The surface this nanobody covers is a patch of strands and neighbouring loops on a cystatin domain-containing protein from Spirodela intermedia, where aromatic and aliphatic side chains lie among charged ones. All structures and binding effects here are computed, not measured, and may be mistaken.

Target sequence: MRTQLPSILLLLAVLSAVAFQSHATKGYPTPGWNRIKKVEDYHVQSIARFAVAEHNRQTGDKLEYVRIYRGYVDGQYYRLFIQATDQVKARKYEAVVFEKLWDKVRELVYFRSSS

Starting nanobody: QVQLQESGGGLVQPGGSLRLSCAASGTISALYLAGWYRQAPGKERELVASILHTGRTEYAESVEGRFTISRDNVKNTLYLQMNSLKPEDTAMYYCRDILNDSWGQGTQVTVSS

Predicted complex (target, then binder):
């Protein structure tokens, strides 16, 4: 029960953010990558960690997540610019993740070096 | 730079079908994450369907079961098969390479009895 309260609040925040973007730009907005103001948000951080973990699973790499330095959202897609380390040097990467919260689906769409 | 060219729009009666095409050129990653959007007069431009390079698709609720998005990786072309068309499907339809944030100029679809 207690573990679901953060998820419910996070879900409401995500739905509000999506609805706010649509309604706040009521004058005929153009879809596009909208900057995430607070990348330290727990949900956004969890997406970044997923991207690194899934990349490692797919490639055999052993990257460790460090931080997000810039992020964008476009509907259900997150585009995160992150730092991760191979235990020698931290490098910059671009990750795109698809997320459908109701179905608990995350898929790593794209992960590449962005240095 | 990705350049996109839509085709296949036109006038059709309710219940009819149309197939939209979007040819992409430029970057090798063209259409890896792509979609069709539409905009009716006085409304926001909205996502109709999207497709990931993995083949996963998503549809707006209003078109689910009637529209099918697909891609031809050899021709670097995105398609939208539109069946059982309704007057409310009337709009300018746009192809977008979402990853590269590139748009076509649009193709008009008009469904009128």
């Amino acid at each position: 029960m207690r573990t679901q309260l953060p998820s419910i609040l996070l879900l409401l925040a995500v739905l509000s953010a999506v609805a706010f973007q649509s309604h706040a730009t009521k004058g005929y907005p153009t879809p596009g990558w909208n900057r995430i103001k607070k990348v330290e948000d727990y949900h956004v951080q969890s997406i970044a960690r997923f991207a690194v973990a899934e990349h490692n699973r797919q490639t055999g790499d052993k990257l460790e997540y460090v931080r997000i330095y810039r992020g964008y959202v476009d509907g259900q897609y997150y585009r995160l610019f992150i730092q991760a380390t191979d235990q020698v040097k931290a490098r910059k990467y671009e990750a795109v993740v698809f997320e459908k919260l109701w179905d608990k689906v995350r898929e790593l769409v794209y992960f590449r070096s962005s240095s | 730079q990705v350049q996109l060219q839509e085709s296949g729009g036109g006038l059709v009666q309710p219940g009819g079908s149309l197939r939209l095409s979007c040819a992409a050129s430029g970057t090798i990653s063209a259409l890896y994450l792509a979609g069709w959007y539409r905009q009716a007069p006085g409304k926001e431009r909205e996502l109709v369907a999207s497709i990931l390079h993995t083949g996963r698709t998503e549809y707006a609720e209003s078109v689910e079961g009637r529209f099918t998005i697909s891609r031809d990786n050899v021709k670097n072309t995105l398609y939208l098969q539109m069946n059982s068309l309704k007057p409310e499907d009337t709009a300018m339809y746009y192809c977008r390479d979402i990853l590269n944030d590139s748009w076509g100029q649009g193709t008009q679809v008009t469904v009128s009895s």

Numbering is sequential along each chain and follows no antibody scheme. At the start, the binder's CDR1 and CDR2 meet the strands around target Tyr77, Phe98 and Val109, its CDR3 reaches target Trp33, Arg79 and Tyr110, and its framework rests on target Pro31. Every substitution is made in the binder and compared with the reference, the best design so far.

Problem: What does Leu99Gln do in CDR3?

Solution: It is predicted to be very harmful. Leu99 packs on target Tyr110 and makes a backbone hydrogen bond to target Arg79, whereas the glutamine design cannot be placed reliably. A neutral amide may be a poor replacement for that hydrophobic contact.

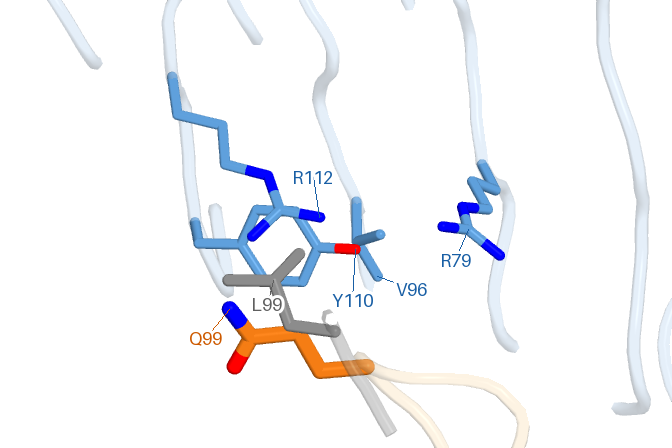
Leu99Gln near target Arg79, Val96, Tyr110 and Arg112, with the old side chain gray, the new one orange and target residues blue. Only one of the repeated predictions is pictured each time, with dashes for its possible hydrogen bonds; some don't hold up in repeat predictions, and the text doesn't count them.

Problem: How does Leu33Ile in CDR1 fare?

Solution: Predicted binding is improved, and this design becomes the reference. Leu33 lies against target Tyr77; isoleucine keeps that contact and adds target Val109, while binder His53 gains a hydrogen bond to the Val109 backbone. Branching closer to the backbone seems to suit this hydrophobic spot.

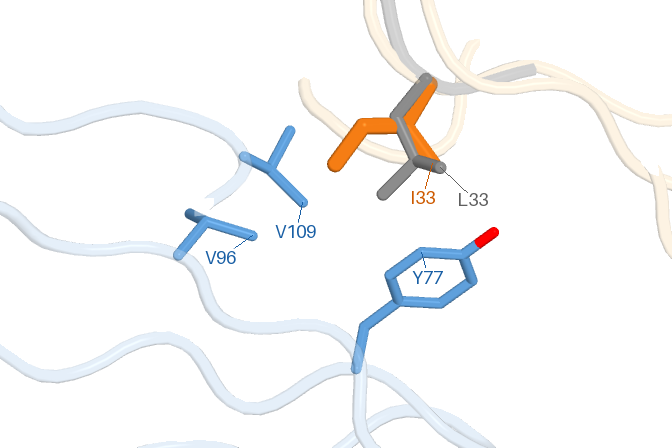
Leu33Ile with target Tyr77, Val96 and Val109.

Problem: What follows from Leu52Phe in CDR2?

Solution: The design is expected to be a much weaker binder. Leu52 sits against target Tyr77, Phe98 and Val109, but with phenylalanine no trustworthy pose emerges. A rigid ring may fit awkwardly among these side chains, though there are no contacts to confirm it.

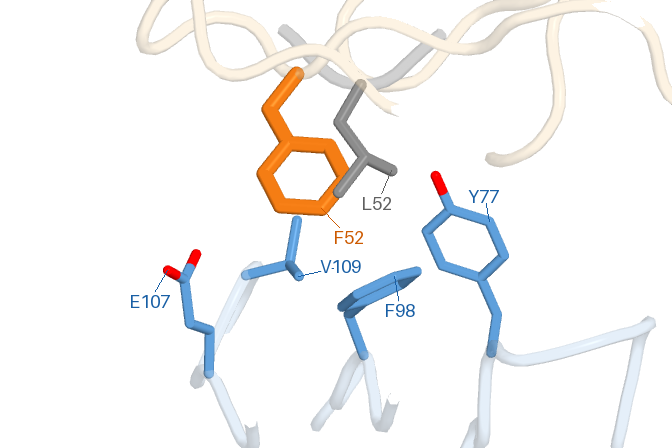
Leu52Phe with target Tyr77, Phe98, Glu107 and Val109.

Problem: How does Leu52Ile compare with the reference?

Solution: It is predicted to strengthen binding and is carried forward alongside Ile33. Isoleucine retains target Tyr77 and Val109 but loses leucine's contact with Phe98 in this model. The contacts do not explain the gain; a better fit of the branched shape is one possibility.

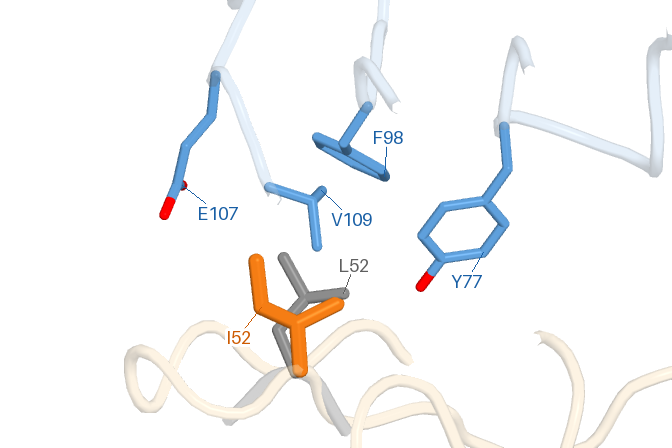
Leu52Ile among target Tyr77, Phe98, Glu107 and Val109.

Problem: What is the effect of Arg56Ser in CDR2?

Solution: Predicted binding is essentially unchanged, so Arg56 stays. Arginine packs on target Phe98 and forms a salt bridge with target Glu107, while serine only hydrogen-bonds to Glu107. Binder Glu58 trades its salt bridge with target Lys100 for a hydrogen bond to target Gln76, binder Thr57 bonds to Lys100 through its backbone, and binder Ser50 packs on target Tyr77. These gains may offset the losses.

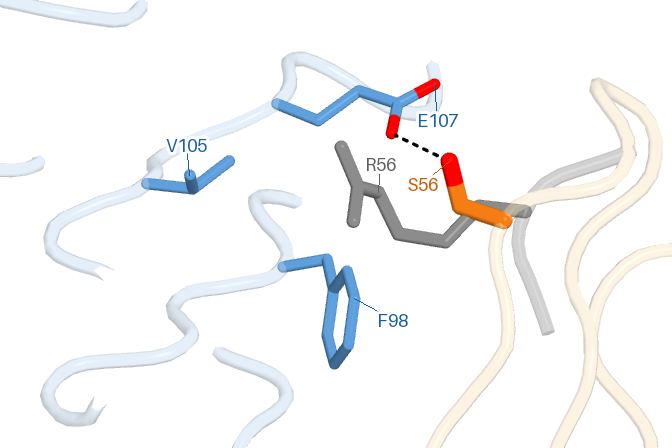
Arg56Ser beside target Phe98, Val105 and Glu107.

Problem: What happens with Ile98Val in CDR3?

Solution: The substitution is predicted to be harmless, but offers no advantage and is not kept. The backbone hydrogen bond to target Trp33 persists, side-chain packing moves from target Tyr77 to Trp33, and binder Ser50 loses its hydrogen bond to Tyr77. The backbone bond, which either residue can supply, may matter more than one methyl group.

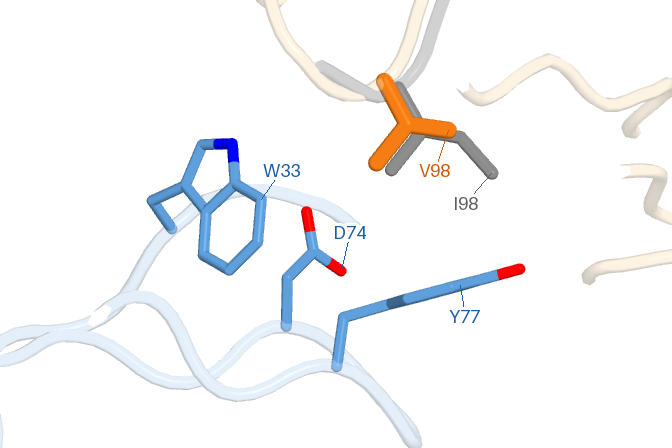
Ile98Val with target Trp33, Asp74 and Tyr77.

Problem: How does the binder respond to Leu99Glu?

Solution: Predicted binding is about the same, and the reference stands. Glutamate preserves leucine's backbone bond to target Arg79 and packing on target Tyr110, and adds a salt bridge with target Arg112. Binder Ile33 and Arg45 pick up target Val96 and Pro31 respectively, while binder Ile98 leaves target Tyr77. The charge pair may repay the cost of a polar group here, as glutamine's neutral amide cannot.

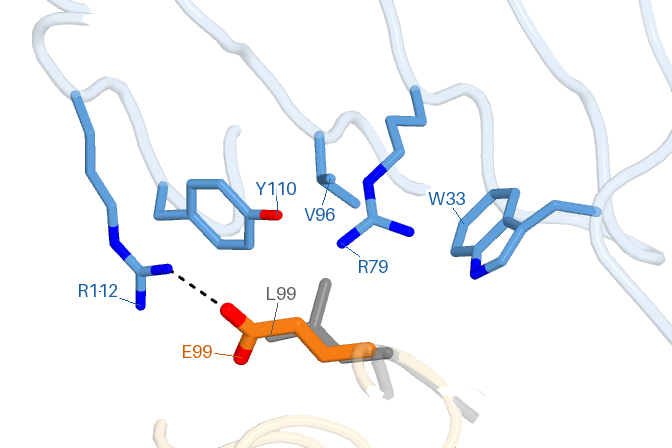
Leu99Glu near target Trp33, Arg79, Val96, Tyr110 and Arg112.

Problem: What does Leu99Phe bring about?

Solution: This design is expected to be a much stronger binder and takes over as the reference, carrying Ile33, Ile52 and Phe99. Like leucine, phenylalanine bonds to target Arg79 through its backbone and packs on target Tyr110, but it also reaches target Val96. The broad nonpolar ring probably fills the space between Val96 and Tyr110 more completely.

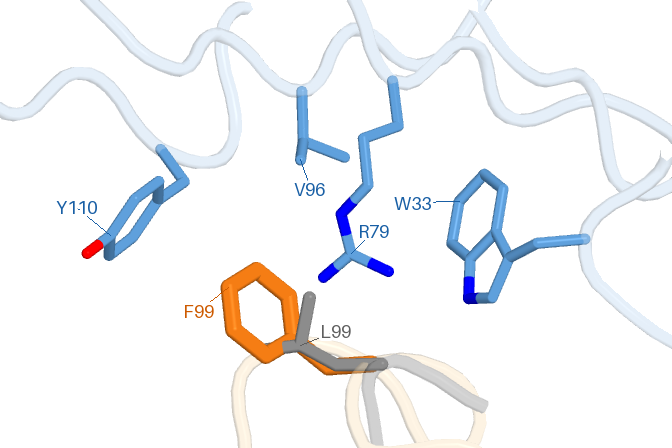
Leu99Phe with target Trp33, Arg79, Val96 and Tyr110.

Problem: What comes of Ile33Tyr in CDR1?

Solution: Predicted binding is sharply reduced. Ile33 nestles against target Tyr77 and Val109, whereas the tyrosine design has no dependable placement on the target. A site that takes leucine or isoleucine may lack room for a ring with a hydroxyl.

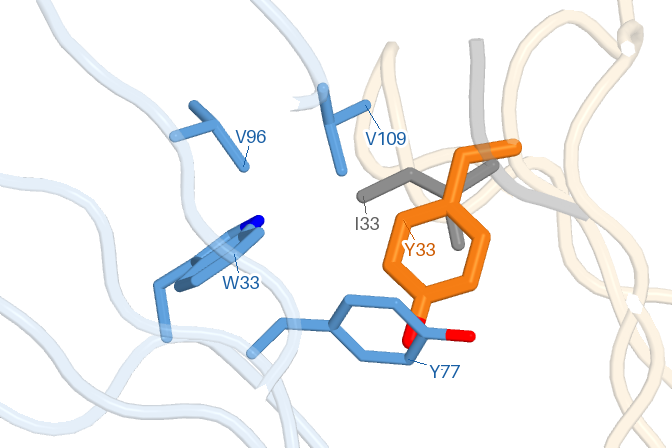
Ile33Tyr laid onto the earlier design's pose, with target Trp33, Tyr77, Val96 and Val109.

Problem: How does Phe99Tyr perform?

Solution: It is predicted to weaken binding greatly. Tyrosine keeps the Arg79 backbone bond and Tyr110 contact on the target, but packs on Arg79 in place of Val96 and hydrogen-bonds to target Glu94. Binder Ile52 and Glu58 also lose their packing on target Phe98 and Lys100 respectively. Accommodating the hydroxyl may draw the ring off its hydrophobic seat, at a cost the new bond does not cover.

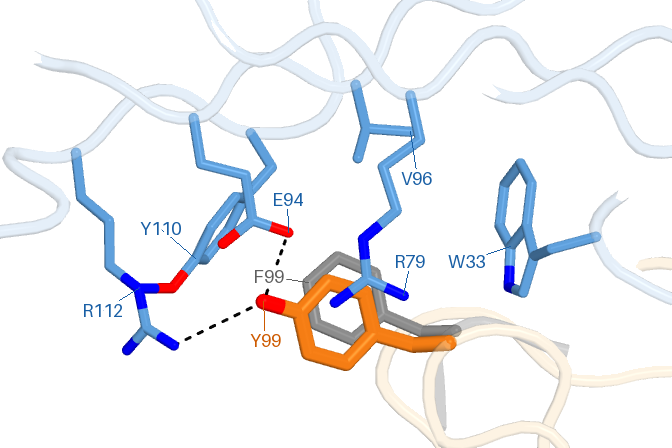
Phe99Tyr among target Trp33, Arg79, Glu94, Val96, Tyr110 and Arg112.

Problem: What does Thr54Ile do in CDR2?

Solution: The substitution is predicted to be harmful. Thr54 packs on target Glu107 and hydrogen-bonds to it, while isoleucine only grazes it. The missing hydroxyl is the likely cause, and new packing by binder His53 on target Val109 and binder Phe99 on target Arg79 does not compensate.

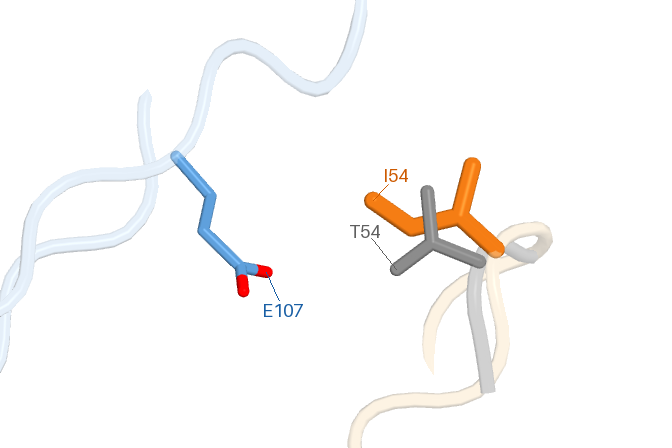
Thr54Ile beside target Glu107.

Problem: What happens when Ile33Leu restores the starting residue?

Solution: Predicted binding is reduced. Leucine holds on to target Tyr77 but gives up Val109. Binder Ile52 shifts from target Phe98 to Glu107, binder Ile98 gains target Trp33, and binder Glu58 stops packing on target Lys100. Isoleucine thus beats leucine with or without Ile52 and Phe99, supporting the idea that its reach to Val109 matters.

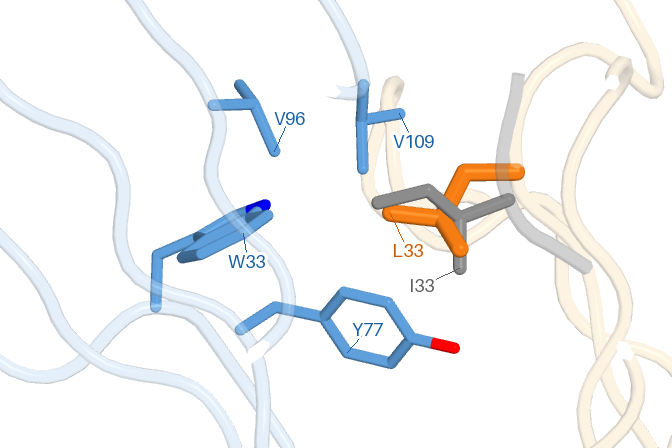
Ile33Leu with target Trp33, Tyr77, Val96 and Val109.

Problem: What is the result of Glu58Gln in CDR2?

Solution: It is predicted to be neutral, and Glu58 remains. Glutamate packs on target Phe98 and Lys100 and forms a salt bridge with the lysine; glutamine instead hydrogen-bonds to target Gln76. Binder His53 and Phe99 add packing on target Val109 and Arg79 respectively. As with Arg56Ser, the Lys100 salt bridge appears replaceable.

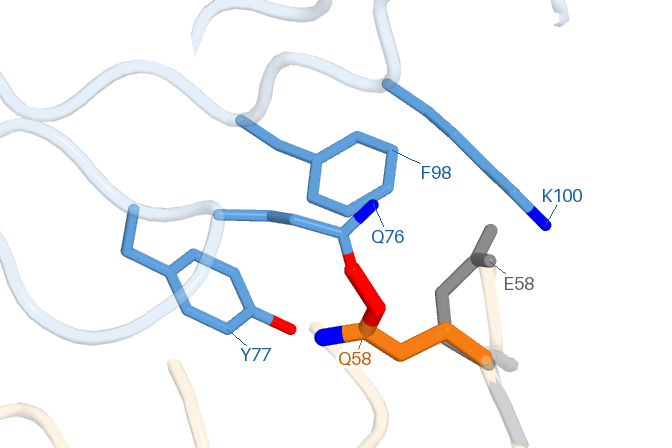
Glu58Gln near target Gln76, Tyr77, Phe98 and Lys100.

Problem: How does Thr54Asp affect the design?

Solution: A far weaker binder is expected. Threonine's hydrogen bond and packing with target Glu107 give way to two negative charges close together, which probably repel. Binder Ile52 and Glu58 lose packing on target Phe98 and Lys100. Binder Tyr32 gains a hydrogen bond to the target's Val109 backbone and binder Phe99 touches target Arg79, without making up the loss.

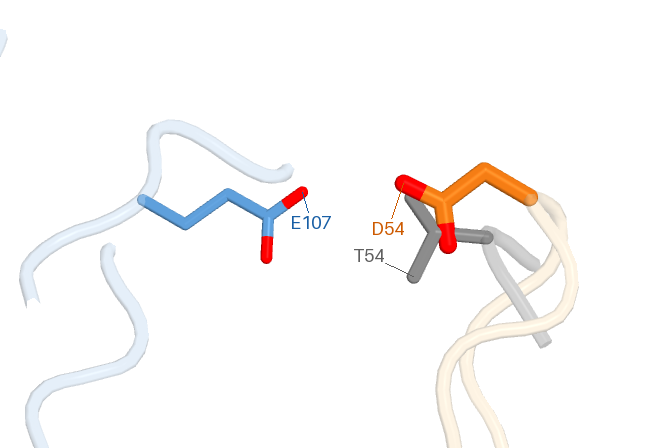
Thr54Asp next to target Glu107.

Problem: What follows from Asp101Phe in CDR3?

Solution: This substitution is predicted to be very harmful. Asp101 rests on target Trp33, and phenylalanine touches both Trp33 and Arg79. Binder Ile98 also gains Trp33, but binder Phe99 loses target Val96 and binder Glu58 stops packing on target Lys100. The larger side chain may unsettle CDR3, or aspartate's charge may be missed near Arg79.

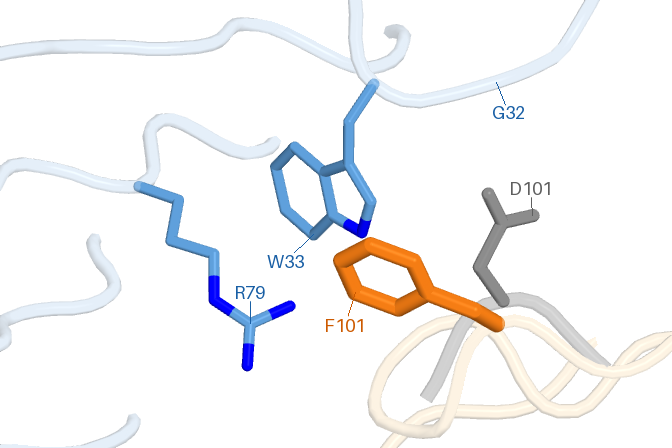
Asp101Phe with target Gly32, Trp33 and Arg79.

Problem: How does Tyr32Ile in CDR1 turn out?

Solution: Predicted binding is little changed, so Tyr32 is retained. Both side chains lie against target Tyr110. Binder Phe99 gains packing on target Arg79, while binder Glu58 loses it on target Lys100. This contact seems to need nonpolar surface rather than a ring in particular.

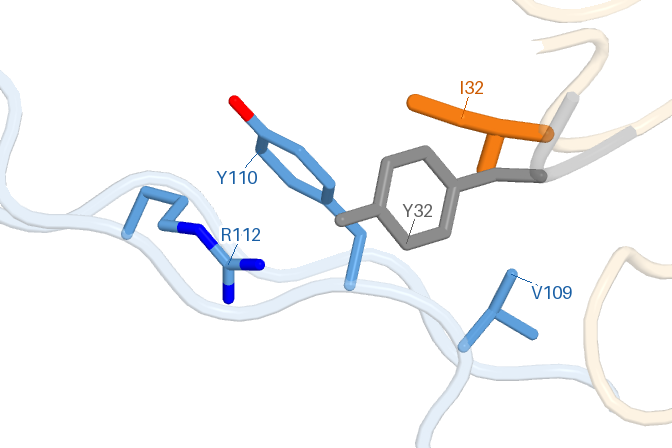
Tyr32Ile near target Val109, Tyr110 and Arg112.

Problem: What does Asp101Gln do?

Solution: It is predicted to weaken binding substantially. Glutamine keeps aspartate's packing on target Trp33, adds target Gly32 and hydrogen-bonds to the Trp33 backbone. Binder Phe99 also gains a backbone bond to Trp33 and packing on target Arg79. These added contacts do not explain the decline. Both replacements at this position are larger and uncharged, so aspartate's size or charge may be what counts.

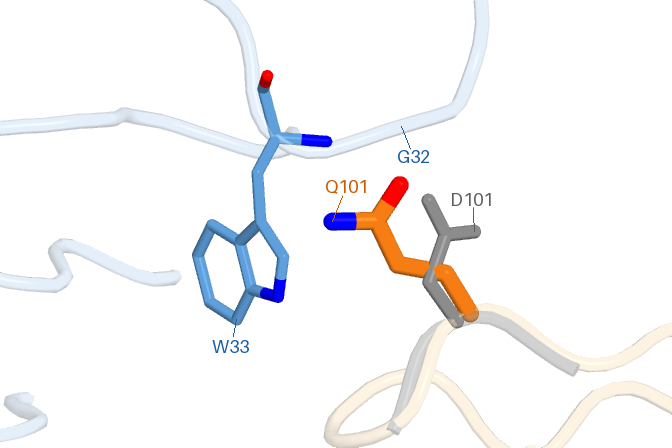
Asp101Gln beside target Gly32 and Trp33.

Problem: What is the effect of Ser50Thr in CDR2?

Solution: The substitution is predicted to be harmless, with no clear gain, and is not adopted. Serine and threonine each hydrogen-bond to target Tyr77 and pack against it. The hydroxyl is preserved, and the extra methyl group apparently matters little.

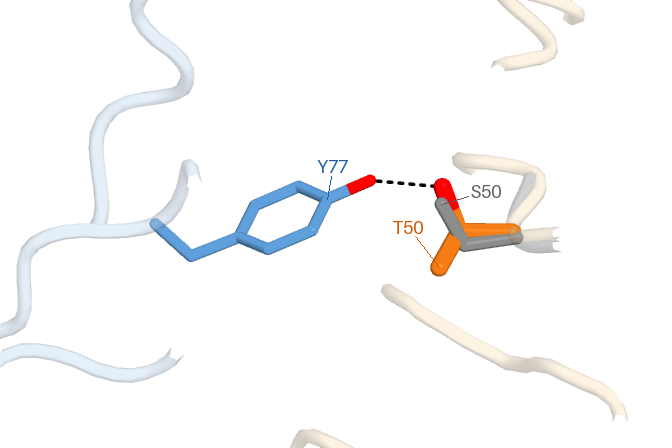
Ser50Thr with target Tyr77, the old binder laid onto the new pose.

Problem: How does Ile52Trp fare in CDR2?

Solution: Predicted binding is reduced. Tryptophan keeps isoleucine's packing on target Tyr77, Phe98 and Val109, adds Glu107 and hydrogen-bonds to Tyr77, and binder Phe99 gains target Arg79. However, binder His53 loses its bond to the target's Val109 backbone, and binder Arg56 and Glu58 lose packing on target Phe98 and Lys100. The ring may displace its CDR2 neighbours. Size alone is an incomplete explanation, since the smaller phenylalanine leaves no reliable pose at all.

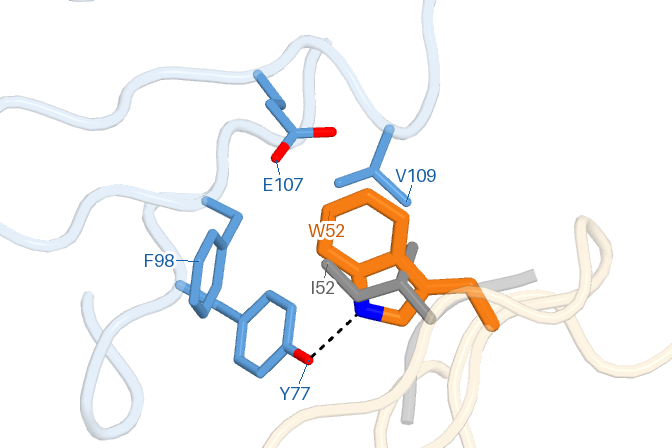
Ile52Trp among target Tyr77, Phe98, Glu107 and Val109.

The best design overall combines Leu33Ile, Leu52Ile and Leu99Phe. It is expected to be a much stronger binder than the starting nanobody, and its interface is modelled with confidence.

Final nanobody: QVQLQESGGGLVQPGGSLRLSCAASGTISALYIAGWYRQAPGKERELVASIIHTGRTEYAESVEGRFTISRDNVKNTLYLQMNSLKPEDTAMYYCRDIFNDSWGQGTQVTVSS

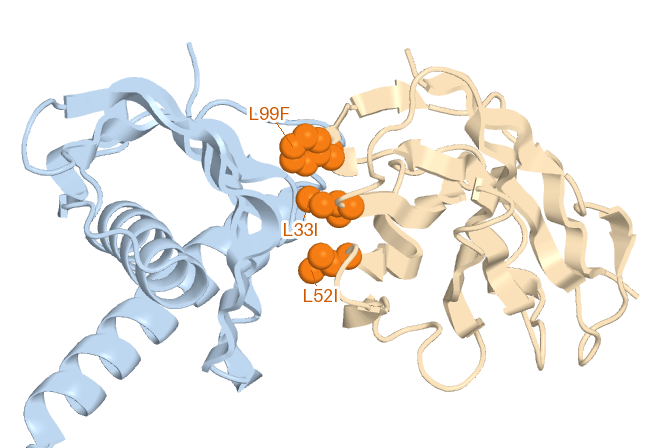
The whole final complex, with the target pale blue, the binder pale orange and the side chains that differ from the start as orange spheres.

On this target, the predictions favor closely fitted nonpolar side chains. Isoleucine is preferred at binder positions 33 and 52, against target Tyr77 and Val109, and phenylalanine at binder position 99, against target Val96 and Tyr110. They also favor binder Thr54, whose hydroxyl meets target Glu107, and the small, acidic binder Asp101 beside target Trp33.

Binder positions 32, 50, 56, 58 and 98 each accept the one alternative tried, which suggests some latitude there. The CDR3 backbone bonds to target Trp33 and Arg79 remain in the final model, as do binder Arg96's salt bridge with target Asp74 and the framework packing on target Pro31, though their importance is not tested directly.

The predictions argue against aromatic rings at binder positions 33 and 52, glutamine or tyrosine at 99, a negative charge or loss of the hydroxyl at 54, and larger neutral residues at 101. They favor a substitution that fits while leaving its neighbours' contacts intact over one that merely touches more of the target.